Redesigning a minibinder against WD repeat domain 41

The target was WD repeat domain 41 from birds (Aves), possibly a single domain of the protein.

Target sequence: RLNWLFKSSVQTIGEEQVQNPYTELLVLKGHQDIVRFLVQIDDYRFASAGDDGIIFLWNAQSGEKLFELHGHTHKITAIAPFFSSDASDENSHLILTASADRTVIVWDCTTGRQVQKVSCFHSTVKCLTVLQRLDVWLSGGSDLCVWNRKLDLLCKTSHLTDAGKNVNDSL

Starting binder sequence: DFFTLPFINVNGRTRLVVYLLDDRTGERDLSIYRVTPAFAARVIRAAREAGSPEEAERALRPLIDELVEQRIAERRAR

Structure prediction before any mutation:
Amino acid sequence: RLNWLFKSSVQTIGEEQVQNPYTELLVLKGHQDIVRFLVQIDDYRFASAGDDGIIFLWNAQSGEKLFELHGHTHKITAIAPFFSSDASDENSHLILTASADRTVIVWDCTTGRQVQKVSCFHSTVKCLTVLQRLDVWLSGGSDLCVWNRKLDLLCKTSHLTDAGKNVNDSL
Amino acid sequence: DFFTLPFINVNGRTRLVVYLLDDRTGERDLSIYRVTPAFAARVIRAAREAGSPEEAERALRPLIDELVEQRIAERRAR
């Protein structure tokens, strides 16, 4: 029989019988530093992000790199999916990314384009939370800020009783 | 919540996603794995029994580290 087809020796007794708890399906190249975040986009797509400051969108079935999202100049510190419910496109899948560059960027996962960039932060944004039912998102850092989908600041609330650490009340 | 598990779903099937860095060659990648039901059950049990994200990470880290060490060794042997 044609055992020469693969040098993997899949027909070798013993080694062929080894049961692996995991089987590699795909290898995705591109990231230049540690990946810390994974975000499910839909049945076939996910995003990855980390210390290289780049967000990659992948087709997880084919292994295709769909987009490289460039715009941040420092590591990613938070990522969150944000489904569109505004009048422009309710089926749009948006992703919010926060970075040590003190910005939050909103990306359109369908086109790979930056939709909006918020750069009014005075320190690293450390967390992002989306409240889907309210169609708002929260940014956490020095302050807790609430934003609508159009990126208007709706309110800013200090976690501390010492309001002296809030350097931007106009937000 | 506070701890992101290294899983995604692909058309209803759970996949493990692992970041690999071979510190000898500098090669970096994300690898997507099919896992056995036994491995998936171990991960699920560890996550359910954890009382906090820190406990979950502590329980899951050895499982993921074993995979990473094995795959790096296999790639270096090629």
């Amino acid at each position: 029989r044609l055992n020469w087809l693969f040098k993997s020796s899949v027909q070798t007794i013993g080694e062929e019988q080894v049961q692996n708890p995991y089987t590699e399906l795909l290898v995705l190249k591109g990231h230049q530093d540690i990946v810390r975040f994974l975000v499910q986009i839909d049945d076939y797509r996910f995003a990855s992000a980390g210390d290289d400051g780049i967000i990659f969108l992948w087709n997880a079935q084919s292994g295709e790199k769909l987009f490289e999202l460039h715009g941040h100049t420092h590591k990613i510190t938070a990522i969150a999916p944000f489904f569109s419910s505004d009048a422009s496109d309710e089926n749009s899948h948006l992703i919010l990314t926060a970075s040590a560059d003190r910005t939050v960027i909103v990306w359109d996962c369908t086109t790979g384009r930056q939709v909006q960039k918020v750069s009014c932060f005075h320190s690293t944004v450390k967390c992002l939370t989306v409240l889907q039912r309210l169609d708002v998102w929260l940014s956490g850092g020095s302050d807790l800020c609430v934003w609508n989908r159009k990126l208007d600041l709706l309110c800013k609330t200090s976690h501390l009783t010492d309001a002296g650490k809030n350097v931007n009340d106009s937000l | 919540d506070f701890f992101t598990l290294p899983f995604i779903n692909v058309n209803g099937r759970t996949r493990l996603v692992v970041y690999l860095l071979d510190d000898r060659t500098g090669e970096r990648d994300l690898s997507i794995y099919r896992v056995t039901p036994a491995f998936a059950a171990r991960v699920i049990r560890a996550a359910r029994e954890a009382g906090s994200p820190e406990e979950a990470e502590r329980a899951l880290r050895p499982l993921i580290d074993e995979l990473v060490e094995q795959r790096i060794a296999e790639r270096r042997a090629r």

The structures and binding effects described here, however plausible, were computed and not measured.

1. In the model, p.Arg34Gln appeared to leave the binder no better or worse at binding the target. Arg34, in the binder's third strand, had hydrogen bonded backbone to backbone with target Thr23 and rested against target Leu25. Glutamine did both, although the pose shifted. This suggested that the positive charge mattered little here. The starting design remained the baseline.

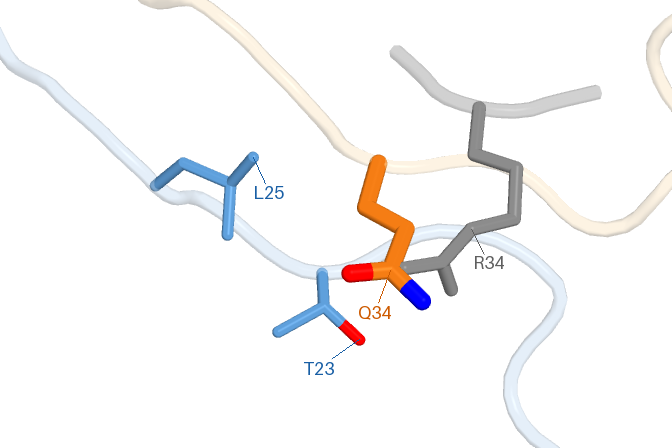
The p.Arg34Gln change beside target Thr23 and Leu25, with the old side chain in gray, the new one in orange and target residues in blue. Throughout, dashed lines are the polar contacts of just the one model drawn; a bond that most other predictions lack is treated as absent in the text.

2. The predicted outcome of p.Val35Ile together with p.Arg71Ile was a gain in binding. Binder position 35, in the third strand, only grazed target Pro21 and Tyr22 with either side chain. In the second helix, Arg71 had formed a salt bridge with target Glu24, whereas Ile71 lay against target Tyr22 and hydrogen bonded to it through the backbone.

Binder Gln70 and Glu74 also gained hydrogen bonds to that tyrosine, and Leu67 reached target Pro21, while binder Phe39 lost touch with the tyrosine. A nonpolar side chain against an aromatic ring may have seated the helix better than an exposed ion pair had, but neither change was tested alone. Both entered the baseline.

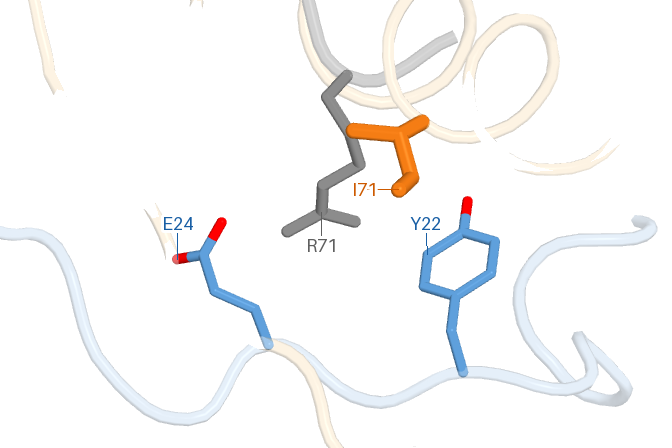
The p.Arg71Ile change with target Tyr22 and Glu24.

3. Judged against the baseline, the p.Asn11Arg variant's modelled hold on the target was neither firmer nor looser. Asn11, in the loop after the binder's first strand, had packed against and hydrogen bonded to target Tyr44. Arginine gave up these contacts in a shifted pose but preserved the main-chain hydrogen bond to target Asp43. The tyrosine contacts therefore seemed dispensable, and the baseline stood.

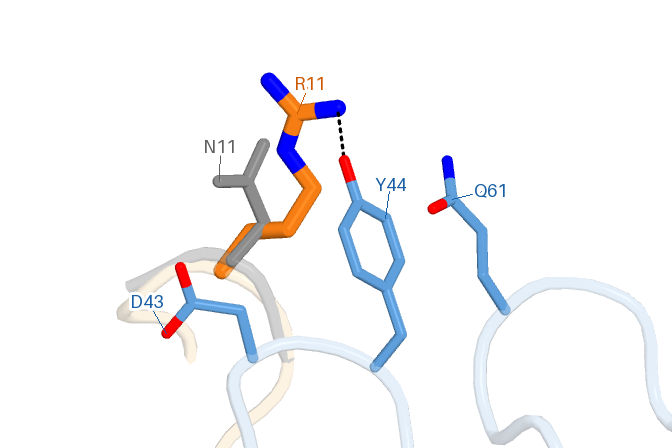
The p.Asn11Arg change near target Asp43, Tyr44 and Gln61.

4. Compared with the baseline, p.Pro6Lys produced tighter predicted binding. Pro6, in the binder's first strand, had scarcely reached target Leu38, whereas lysine packed against it. Nearby, binder Phe2 met target Ile34, and binder Thr4 settled against target Arg36 and hydrogen bonded to the backbone of target Val35. In exchange, binder Tyr19 lost its contacts with target Asp33, and binder Arg28 its packing on target Gln32.

Proline restricts the backbone and lacks an amide hydrogen, so its removal may have let the strand lie more closely along the target. The hydrocarbon portion of lysine also suited a leucine neighbor. The change was carried forward.

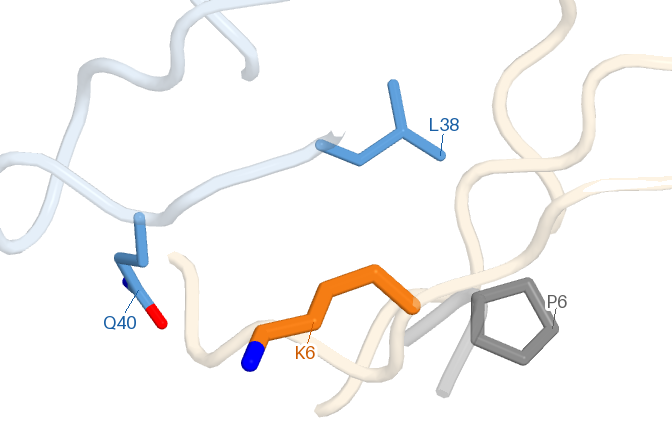
The p.Pro6Lys change with target Leu38 and Gln40.

5. In the model, p.Phe2Tyr with p.Arg28Pro appeared to leave the binder far worse at binding. Phe2, in the first strand, had packed against target Ile34, but tyrosine found no stable partner. Arg28, in the third strand, had formed a salt bridge with target Asp33, while proline merely brushed target Lys29. The pose moved, and binder Asn11 lost its backbone bond to target Asp43.

Removing the ion pair, placing proline in a strand or adding a hydroxyl beside a nonpolar partner could each have contributed. Their effects could not be separated, and both changes were discarded.

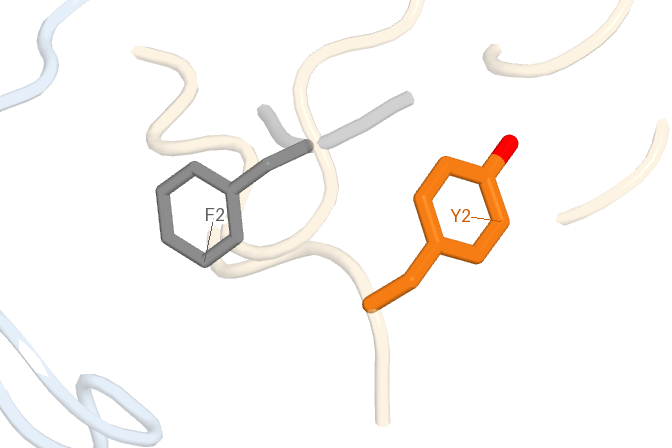
The p.Phe2Tyr change, with the old binder laid onto the new pose and no target residue close enough to be drawn.

6. The computed outcome of p.Asn11Arg, now made on the baseline containing Lys6, was no real change in binding. This time the loop arginine kept both the backbone bond to target Asp43 and the packing against target Tyr44. It exchanged asparagine's hydrogen bond to Tyr44 for a salt bridge with Asp43. Pairing charges at a surface costs hydration, which may explain why the new bridge brought no advantage. Asn11 was retained.

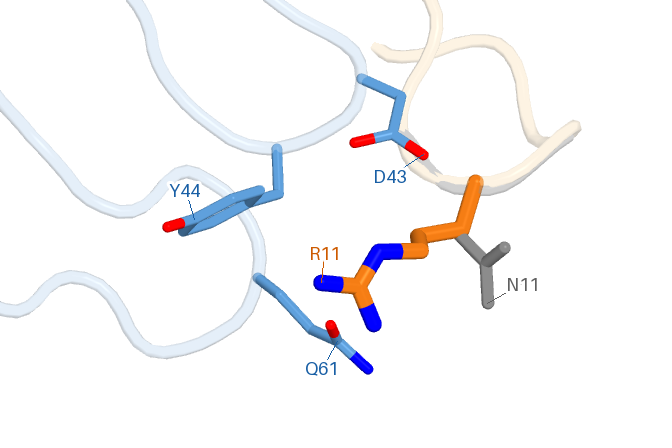
The p.Asn11Arg change on the Lys6 baseline, with target Asp43, Tyr44 and Gln61.

7. The variant combining p.Ile32Tyr and p.Arg34Ile had a predicted hold about as firm as the baseline's. Both positions lay in the binder's third strand. Ile32 had made backbone bonds to target Leu25 and Leu26 and nestled among target Leu26, Leu28, Phe46 and Ala60. Tyrosine preserved all this, extended to target Leu25 and Gly63, and hydrogen bonded to the Ala60 backbone. Ile34 reproduced arginine's contacts with target Thr23 and Leu25.

Elsewhere, binder Arg15 gained a hydrogen bond to the backbone of target Gln61, while binder Asn11 lost its bond to target Asp43. The nonpolar patch apparently had room for a ring, but the pair offered no net benefit and was not kept.

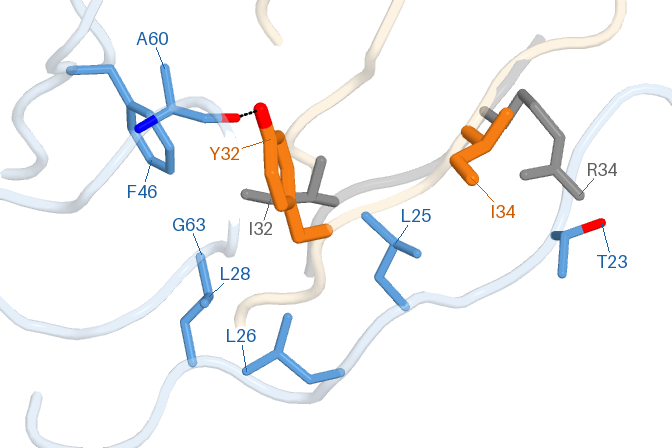
The p.Ile32Tyr and p.Arg34Ile changes with target Thr23, Leu25, Leu26, Leu28, Phe46, Ala60 and Gly63.

8. Relative to the baseline, p.Leu5Ala produced tighter binding in the prediction. Leucine and alanine at this first-strand position both made only glancing contact with target Leu38. The neighboring binder Lys6 gained packing against target Val39, while binder Leu67 lost contact with target Tyr22 and binder Arg78 lost a salt bridge to target Glu24. A smaller side chain may have let the strand settle, although the contacts did not clearly explain the gain. Ala5 joined the baseline.

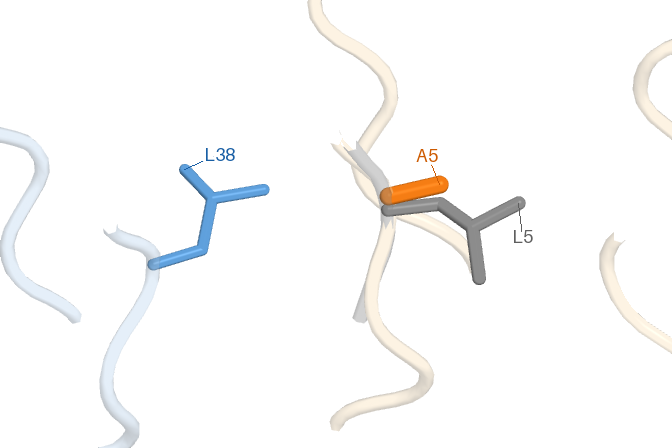
The p.Leu5Ala change beside target Leu38.

9. In the model, p.Phe39Met with p.Glu74Asp seemed to make the binder neither better nor worse at binding. Phe39, in the first helix, had rested on target Pro21, and methionine made no lasting contact. In the second helix, Glu74 had packed against and hydrogen bonded to target Tyr22. The shorter aspartate lost the packing but bonded to both target Asn20 and Tyr22, while binder Ile71 lost its backbone bond to the tyrosine. The new polar contact may have offset the losses. Neither change was adopted.

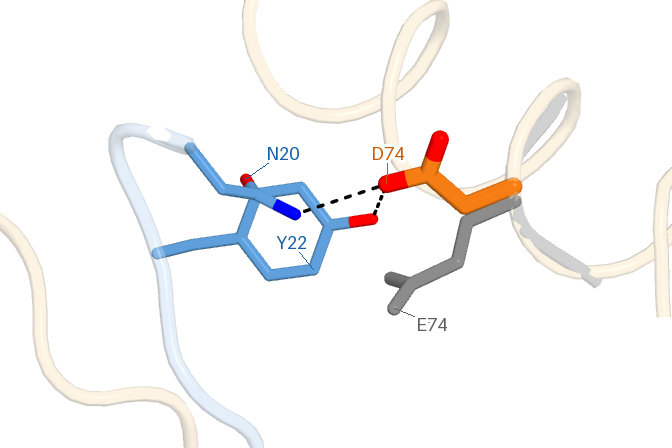
The p.Glu74Asp change with target Asn20 and Tyr22.

10. The predicted result of p.Val10Ile was essentially unchanged binding. Val10, in the binder's first strand, had lain against target Ala60 and Gln61. Isoleucine, larger by a methylene group, kept those contacts and also reached target Tyr44. Valine apparently already supplied the useful packing, and it stayed in the baseline.

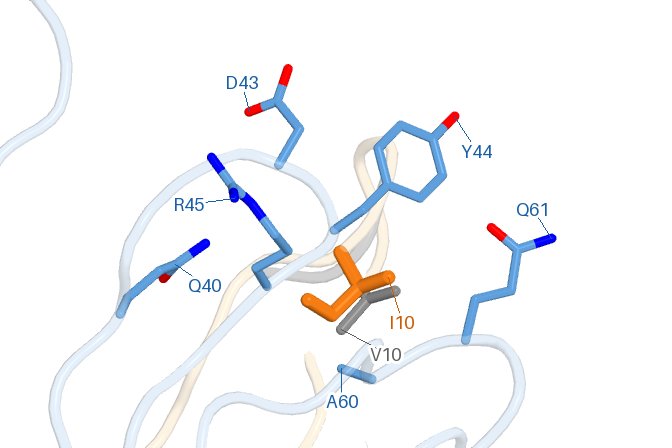
The p.Val10Ile change among target Gln40, Asp43, Tyr44, Arg45, Ala60 and Gln61.

11. Set against the baseline, the variant with p.Thr36Ser and p.Gln70Asp held the target neither more firmly nor more loosely in the model. In the loop after the binder's third strand, serine retained threonine's packing and backbone bond with target Pro21 and also touched target Val18. In the second helix, aspartate retained glutamine's packing and backbone bond with target Tyr22 but no longer reached Pro21. Binder Glu74 lost its packing on the tyrosine. Survival of the backbone bonds may explain why the shorter side chains were tolerated. The baseline was unchanged.

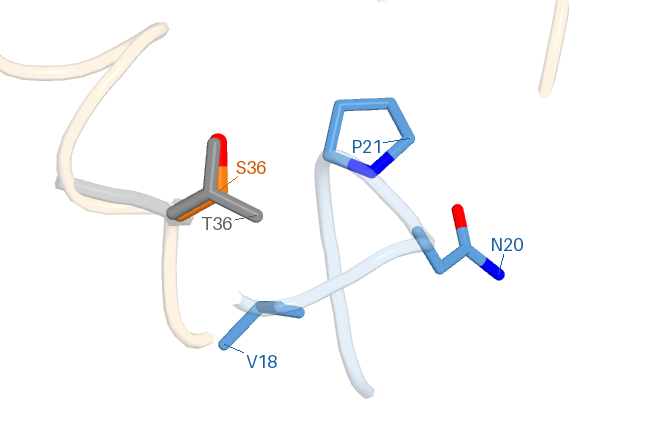
The p.Thr36Ser change with target Val18, Asn20 and Pro21, the old binder laid onto the new pose.

12. Together, p.Asn9Phe and p.Ser31Lys produced computed binding equivalent to the baseline's. Binder position 9, in the first strand, bonded to target Gln40 through its backbone with either side chain. Ser31, in the third strand, had only skimmed target Glu24, Leu26 and Val27. Lysine packed against Glu24 and Val27 and formed a salt bridge with the glutamate, but binder Arg75 lost its own bridge to that residue. One cation had seemingly just replaced another, and the pair was set aside.

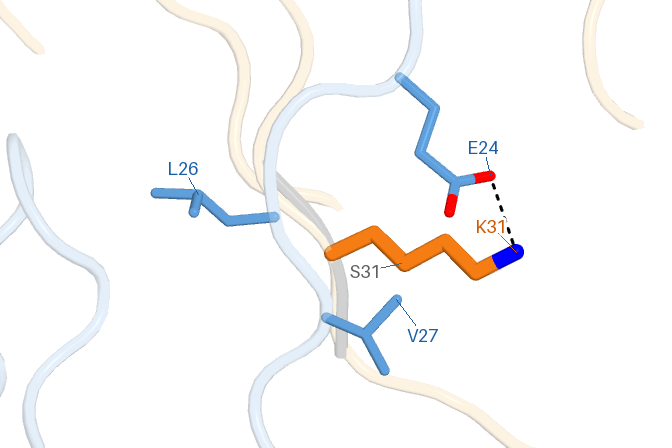
The p.Ser31Lys change with target Glu24, Leu26 and Val27.

13. In the model, p.Leu30Glu appeared to leave the binder far worse at binding. Leu30, in the third strand, had bonded backbone to backbone with target Leu28 and packed against target Leu28 and Trp58. With glutamate, the binder could not be placed reliably on the target, so no new contacts could be assigned. The likely cause was the cost of burying a carboxylate against aliphatic and aromatic side chains. Leucine was retained.

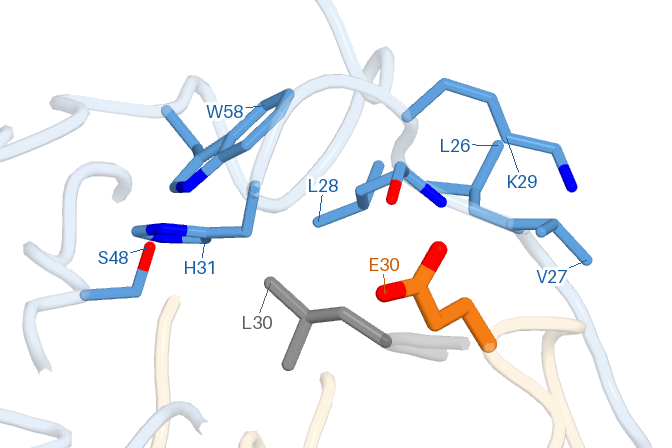
The p.Leu30Glu variant laid onto the earlier design's pose, with target Leu26, Val27, Leu28, Lys29, His31, Ser48 and Trp58.

14. The modelled outcome of p.Phe2Trp was no appreciable change in binding. In the binder's first strand, tryptophan kept phenylalanine's contact with target Ile34 and added packing against target Arg36. The site thus seemed to accept a larger ring without rewarding it, making bulk alone an unlikely explanation for the result of variant 5. Phe2 remained.

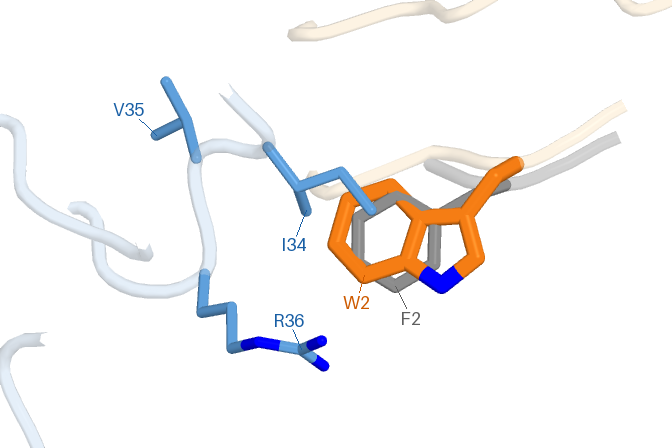
The p.Phe2Trp change with target Ile34, Val35 and Arg36.

15. Judged against the baseline, the p.Arg34Met variant's predicted grip was neither stronger nor weaker. Like arginine, methionine at this third-strand position made the backbone bond to target Thr23 and lay against target Thr23 and Leu25. With the earlier glutamine and isoleucine variants, this suggested that the position needed its backbone and some side-chain packing, but no particular end group. The change was not kept.

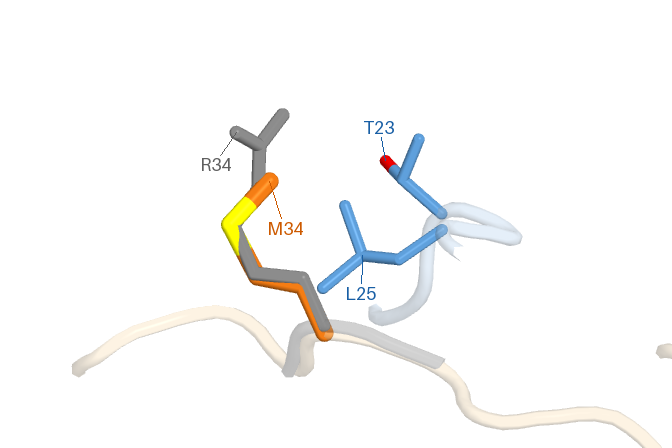
The p.Arg34Met change with target Thr23 and Leu25.

The best design overall was variant 8, which carried p.Leu5Ala, p.Pro6Lys, p.Val35Ile and p.Arg71Ile. It was predicted to bind far better than the starting design, with a confidently modelled interface.

Final binder sequence: DFFTAKFINVNGRTRLVVYLLDDRTGERDLSIYRITPAFAARVIRAAREAGSPEEAERALRPLIDELVEQIIAERRAR

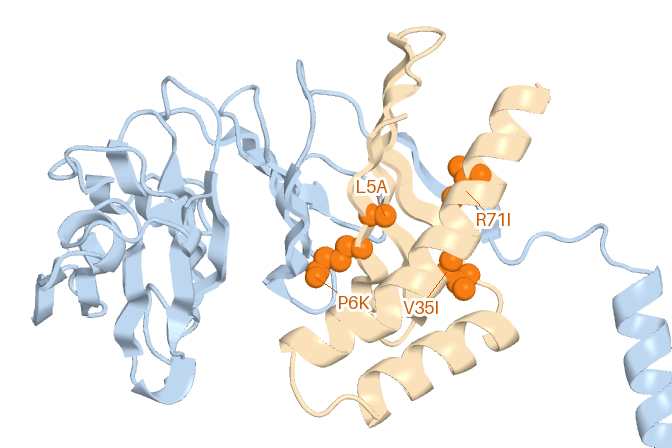
The whole final complex, with the target in pale blue, the binder in pale orange and the side chains that differ from the start as orange spheres.

The predictions favored a binder whose third strand paired with the target backbone, using binder positions 30, 32, 34 and 36 to follow the target from Leu28 back to Pro21. Position 30 called for a nonpolar side chain such as leucine against target Leu28 and Trp58. Position 32 suited isoleucine, or tyrosine in a paired change, against target Leu26, Leu28, Phe46 and Ala60. Position 34 accepted charged, polar and nonpolar residues.

In the binder's first strand, the models favored an aromatic residue at position 2 against target Ile34, alanine over leucine at 5, and lysine over proline at 6 beside target Leu38 and Val39. In the second helix, they favored contacts gathered around target Pro21 and Tyr22, including Ile71, although that residue was only introduced alongside Ile35.

The changes to avoid were a negative charge at binder position 30 and the combination of Tyr2 with Pro28, which removed the Arg28 salt bridge to target Asp33. Extra bulk at positions 2 and 10, and new salt bridges to target Asp43 or Glu24, brought no predicted advantage.